Side-chain edits in a minibinder against the flagellar protein FlgN

A helical tyrosine, offering both an aromatic face for packing and a hydroxyl for hydrogen bonding, marks the binding site on the target, the flagellar protein FlgN from Alphaproteobacteria. The binder is a helical protein of 94 residues. All structures and binding changes described here are computed predictions, and none is a measurement.

Target sequence: MDARDMIRHFVESMTQLMAVMQREIDLVKQKSFHEIEKLQRHKSQLSKAYETHQARLHQDISVLGALDADERSELRELYARFRETLSENMLALKATQDATDRVIKMIIGGVKKARGITASAPSPIGRSPSGYAAYAQTGGGGGVVGLDRTF

Starting binder sequence: PSPKQRALAAALKLIVSGILKEVEEEVAKYKATDSKKELKEIREAVSAYFKEAGQINSEVAKKYAGDEYIQKAVLKEKMRVTKAADVAMLVFFD

Folding the sequences together gives this model.
Amino acid sequence: MDARDMIRHFVESMTQLMAVMQREIDLVKQKSFHEIEKLQRHKSQLSKAYETHQARLHQDISVLGALDADERSELRELYARFRETLSENMLALKATQDATDRVIKMIIGGVKKARGITASAPSPIGRSPSGYAAYAQTGGGGGVVGLDRTF
Amino acid sequence: PSPKQRALAAALKLIVSGILKEVEEEVAKYKATDSKKELKEIREAVSAYFKEAGQINSEVAKKYAGDEYIQKAVLKEKMRVTKAADVAMLVFFD
């Protein structure tokens, strides 16, 4: 694969994933949680594409030498925007997961009181957000953005 | 986990750490030089190190595909390599 093609695929994958992450952030602000669920398959596909292209770039990182200074500056700015969007997306999804957890805990608490037994909490909605939290913790290392990072 | 599993995970960590130390040294040289020839050589060396680390992680993951403990160890090392690659990438943006 040509060095500039590899970088272009990386850029395209970031741009597409950013658009979906930004859409998801907006939907969280609107409390349109049904619409967020509709995005998950597409977001998962884009996350996997990003991981693939990021991994290729990281293993051939010398290809960045093909860029001139202006191109490197543009890539740096895009990557900074991507990391910021990813961080904001993770925060928005964590707030959503916490709200869902409180509702689930209230329902389970009511059942325990009625029956006098303790039950384990179900898995939170949006298991994908846990992958994003790990990604954010790795400083935007990106190779762990998707569901595949967990085997 | 068995003693053999722990020894393998420790060996993997040691090998990857050694490679990442070499990367860190090359990245430091990159920051300290302005020679286009030297910068190119450093980028190629760093790229080769990341390839080596990726191949080692891949080979261990393949050989121990059914071993959940080893798969977790490989994932941890892949995350360390990814973090180092991001640092190098940001330096190479300059």

Each candidate is compared with the baseline, the best design so far, which is initially the starting binder. Edits always refer to binder residues and are carried forward only where stated.

The first candidate, L90Y, replaces a helix 3 leucine that rests against target Y79. Predicted affinity falls sharply. No reliable complex is obtained, possibly because the larger ring does not fit beside the target tyrosine.

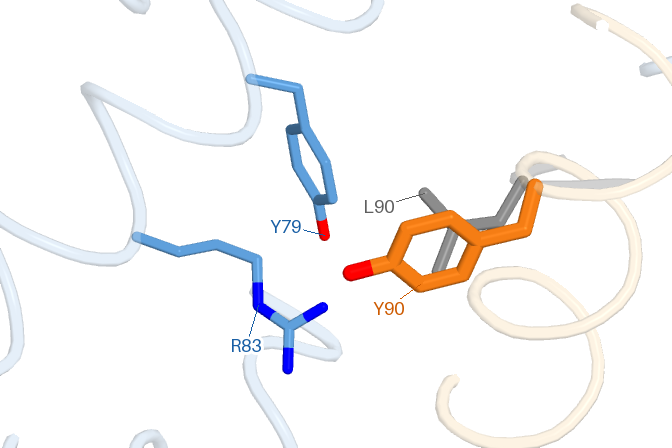
L90Y overlaid on the baseline pose near target Y79 and R83, with the old side chain gray, the new one orange and target residues blue. Each close-up shows one of several predicted models, with close polar atoms joined by dashes; the text follows the consensus of the predictions, so the two can differ.

D86N alters a helix 3 aspartate that lies against target Y79 and hydrogen-bonds to it. The calculation strongly disfavors the edit and leaves the binder's placement uncertain. Asparagine is similar in size and can also hydrogen-bond, so the contacts offer no clear explanation.

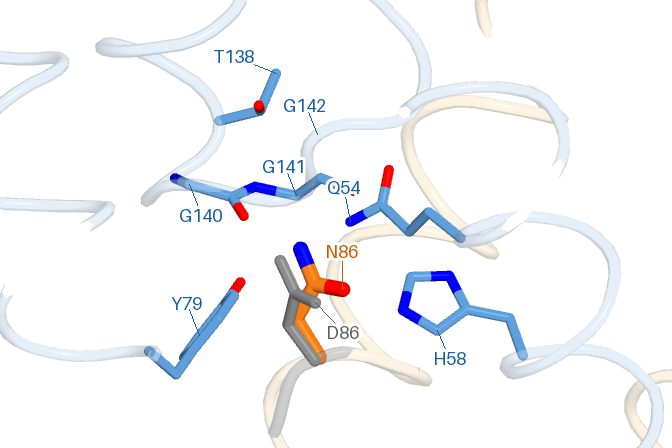
D86N overlaid on the baseline pose near target Q54, H58 and Y79.

F50T and D86Q together change a helix 2 phenylalanine touching target I61 and the aspartate bonded to target Y79. The pair is predicted to be highly deleterious, with no dependable binding mode. Lost nonpolar surface at position 50 or extra length at 86 could be responsible.

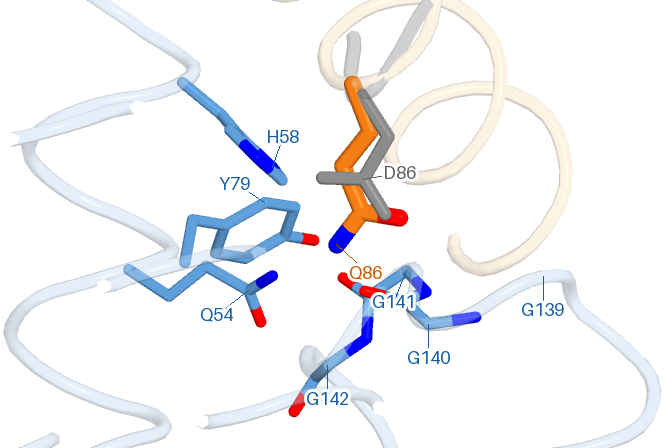
D86Q overlaid on the baseline pose near target Q54, H58 and Y79.

F93E replaces a ring at the end of helix 3 that sits among target L64, L75, R76 and Y79. Predicted affinity falls steeply, and the complex is poorly defined. This largely nonpolar pocket probably accommodates a carboxylate badly, despite its arginine.

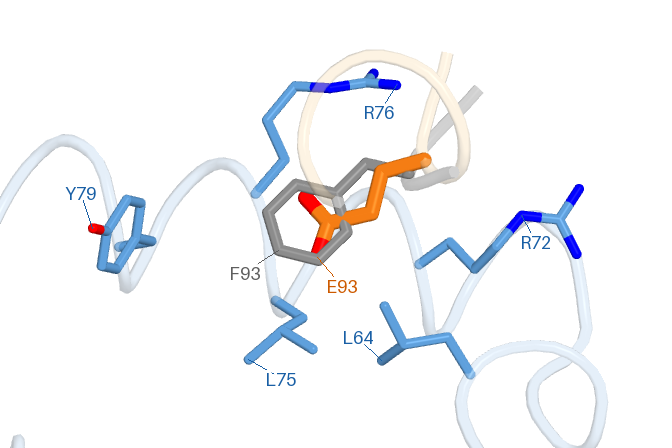
F93E overlaid on the baseline pose among target L64, L75, R76 and Y79.

G54A in helix 2 and K83A in helix 3 change residues that only graze target Q59 and T138, respectively. The candidate is heavily disfavored by the calculation. Its placement is unresolved, and such marginal contacts do not account for the loss.

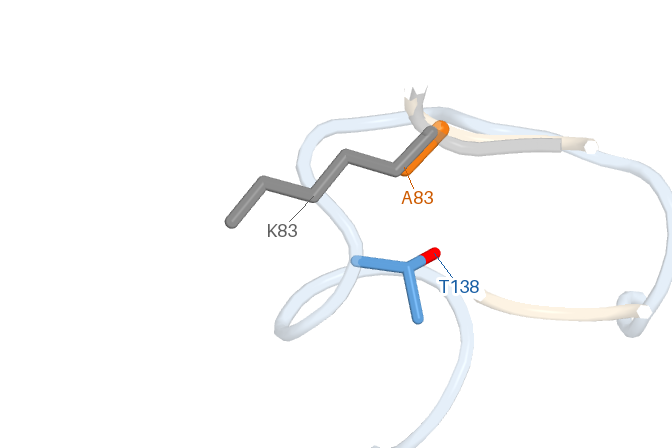
K83A overlaid on the baseline pose beside target T138.

A85M lengthens a helix 3 side chain that meets target H58. The edit is predicted to be strongly deleterious. No trustworthy arrangement emerges, which may mean that there is little room against the histidine.

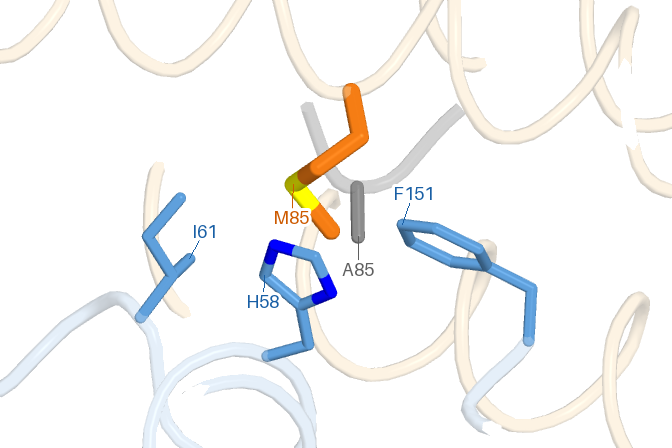
A85M with target H58, I61 and F151.

Q71I replaces a helix 3 glutamine with no persistent target contact. A large fall in predicted affinity follows, with no settled binding mode. The interface contacts do not explain it.

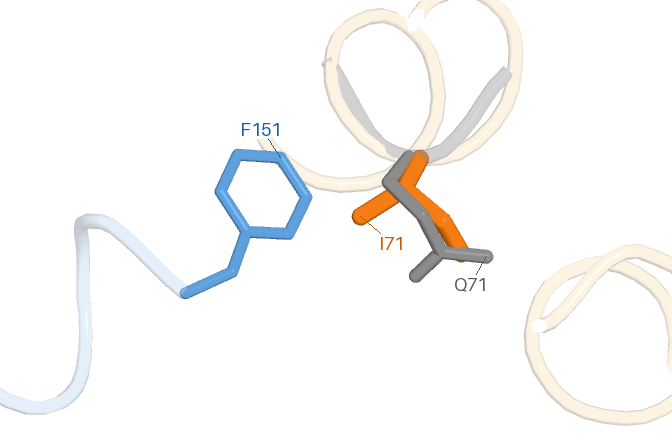
Q71I overlaid on the baseline pose near target F151.

M89F changes a helix 3 methionine nestled among target F10, I61, L64 and Y79. The calculation disfavors it by a wide margin and cannot place the binder reliably. A flexible methionine plausibly follows the contours of this pocket better than a rigid ring does.

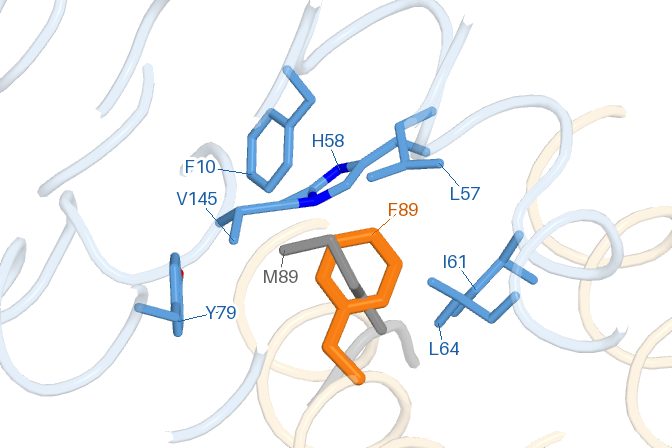
M89F among target F10, I61, L64 and Y79.

L8V and D86N combine an edit to a helix 1 leucine that lacks lasting target contact with an edit to the aspartate bonded to target Y79. Predicted affinity rises, and both edits enter the baseline. Binder N86 hydrogen-bonds to target Q54, H58 and Y79, in keeping with an amide's ability to both donate and accept, while binder V8 gains no steady partner. Because D86N alone is strongly disfavored, the benefit appears to depend on L8V, perhaps through altered packing within the binder. L8V is not tested alone.

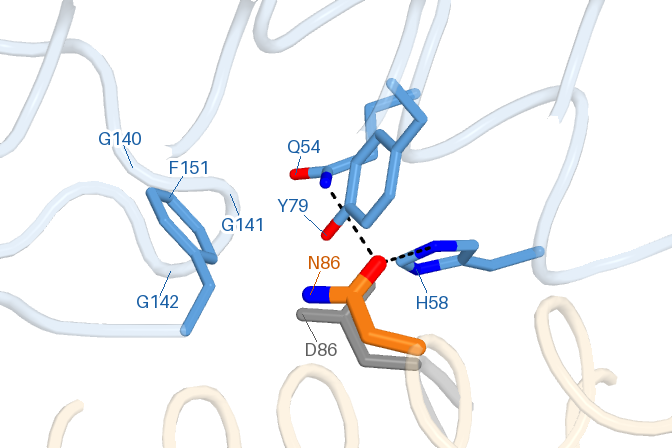
D86N with target Q54, H58 and Y79.

R43Y replaces a helix 2 arginine lying across target S62 and G65. Predicted affinity falls far below that of the new baseline, and the binding geometry becomes uncertain. A stiff ring may be unable to drape over these small residues as arginine does.

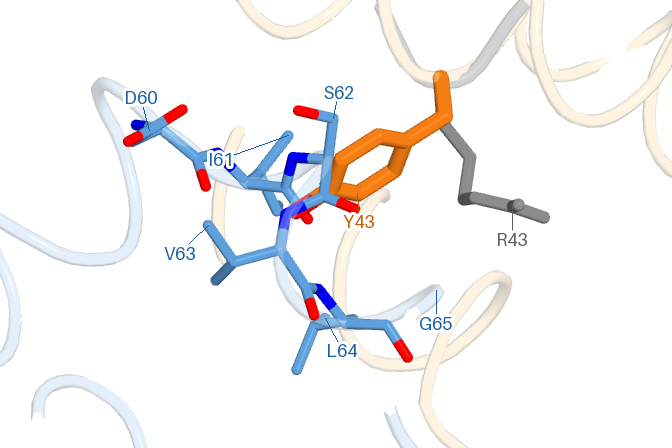
R43Y overlaid on the baseline pose near target S62 and G65.

M79I and N86H alter a helix 3 methionine touching target R149 and the asparagine bonded to target Q54, H58 and Y79. Together they are predicted to be severely deleterious, giving no credible complex. Histidine may not reproduce the amide's bonding geometry, although the branched isoleucine could also be at fault.

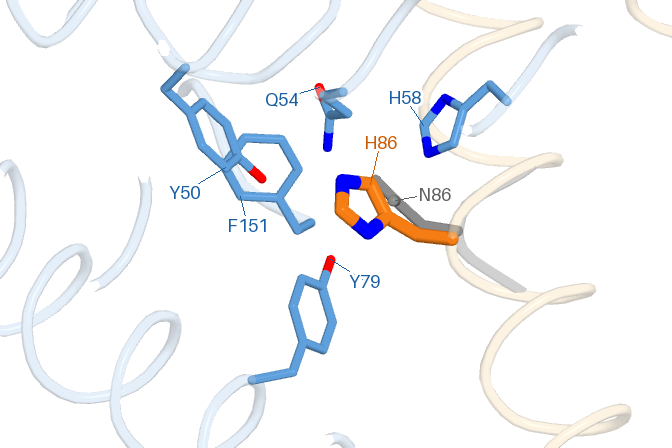
N86H overlaid on the baseline pose near target Q54, H58 and Y79.

N86L and F92E change that same asparagine and a helix 3 phenylalanine covering target I61 and L64. The pair is strongly disfavored by the calculation, and no firm pose is found. Leucine has no side-chain hydrogen bonds to offer, and glutamate brings charge to a nonpolar patch, so either may contribute.

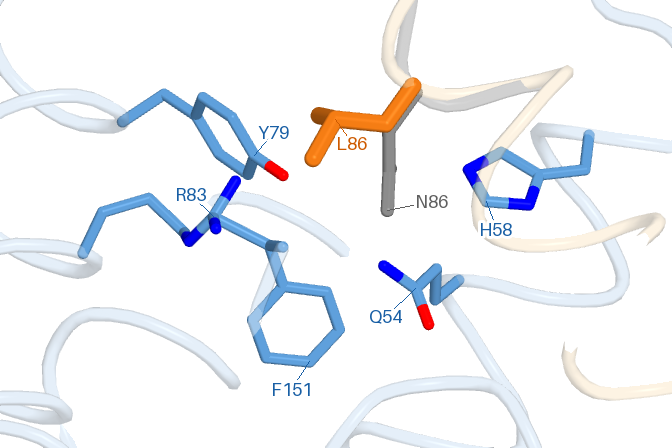
N86L overlaid on the baseline pose near target Q54, H58 and Y79.

A11K replaces a helix 1 alanine with no consistent target contact. Predicted affinity rises sharply, and the edit joins the baseline. Binder K11 forms a salt bridge with target D148, hydrogen-bonds to the backbone of target D148 and T150, and lies against target D148 and F151. The pose shifts, bringing binder L12, L14 and I15 onto target F151, L147 and R149, respectively. The long, positively charged side chain likely secures the target's C-terminal tail along helix 1.

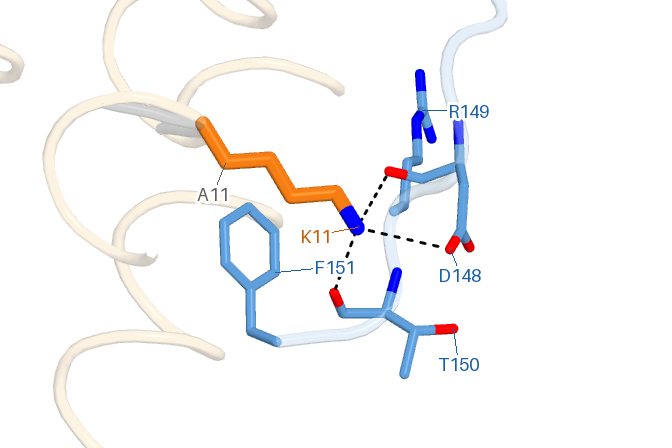
A11K with target D148, R149, T150 and F151, the previous binder overlaid on the new pose.

E22W in helix 1 and M79V in helix 3 change residues with only light contacts, the first with target V145 and the second now with target A134 and A136. The combination is predicted to be very deleterious, and the binder's position is doubtful. Tryptophan's bulk or valine's low helix propensity might be the cause, but the edits are not separated.

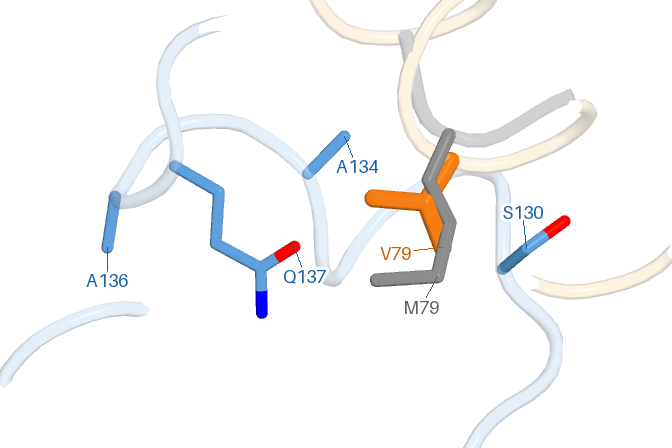
M79V with target A134, A136 and Q137.

F93L exchanges the ring lodged among target L64, L75, R76 and Y79 for a smaller nonpolar side chain. The calculation favors the edit, and it is retained. Binder L93 contacts target L64, R72, L75 and R76, and its backbone hydrogen-bonds to that last arginine. Elsewhere, binder K21 gains contact with target G142, while binder D94 loses its salt bridge to target R76. Taken with F93E, this suggests a pocket that prefers nonpolar residues and fits leucine better than phenylalanine.

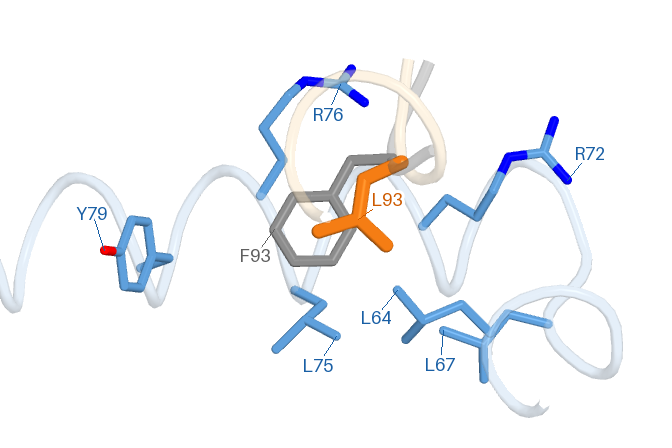
F93L among target L64, R72, L75, R76 and Y79.

The best design overall carries L8V, A11K, D86N and F93L. Its predicted affinity is far above that of the starting binder, and its interface is modelled with confidence.

Final binder sequence: PSPKQRAVAAKLKLIVSGILKEVEEEVAKYKATDSKKELKEIREAVSAYFKEAGQINSEVAKKYAGDEYIQKAVLKEKMRVTKAANVAMLVFLD

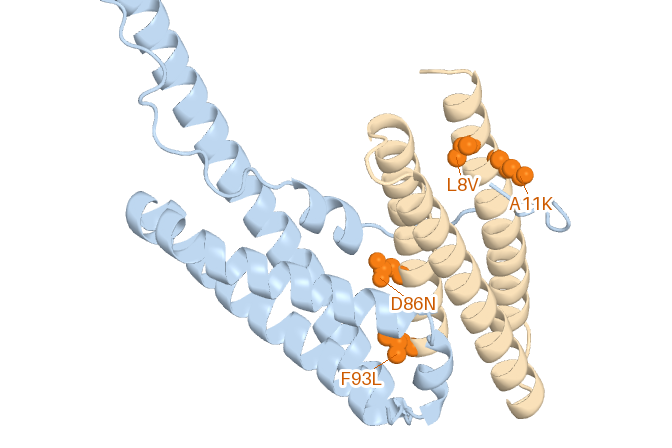
The whole final complex, with the target pale blue, the binder pale orange and side chains that differ from the start as orange spheres.

The predictions favor a binder that covers the nonpolar patch on the FlgN helices while holding the C-terminal tail. On the helices, they favor a flexible methionine at binder position 89, leucine at 93, leucine over tyrosine at 90, a small alanine at 85 and arginine over tyrosine at 43. Binder F50 and F92 both cover target I61, although each is edited only alongside another position. Asparagine at binder position 86 supplies hydrogen bonds to target H58 and Y79, but is favored only in the company of V8. For the tail, the predictions favor lysine at binder position 11, opposite target D148, with nonpolar neighbors at 12, 14 and 15. They argue against negative charge in the nonpolar patch, extra bulk at 85, and the aromatic replacements tried at 43, 89 and 90. Positions with little target contact also call for care, since an edit such as Q71I can greatly lower predicted affinity.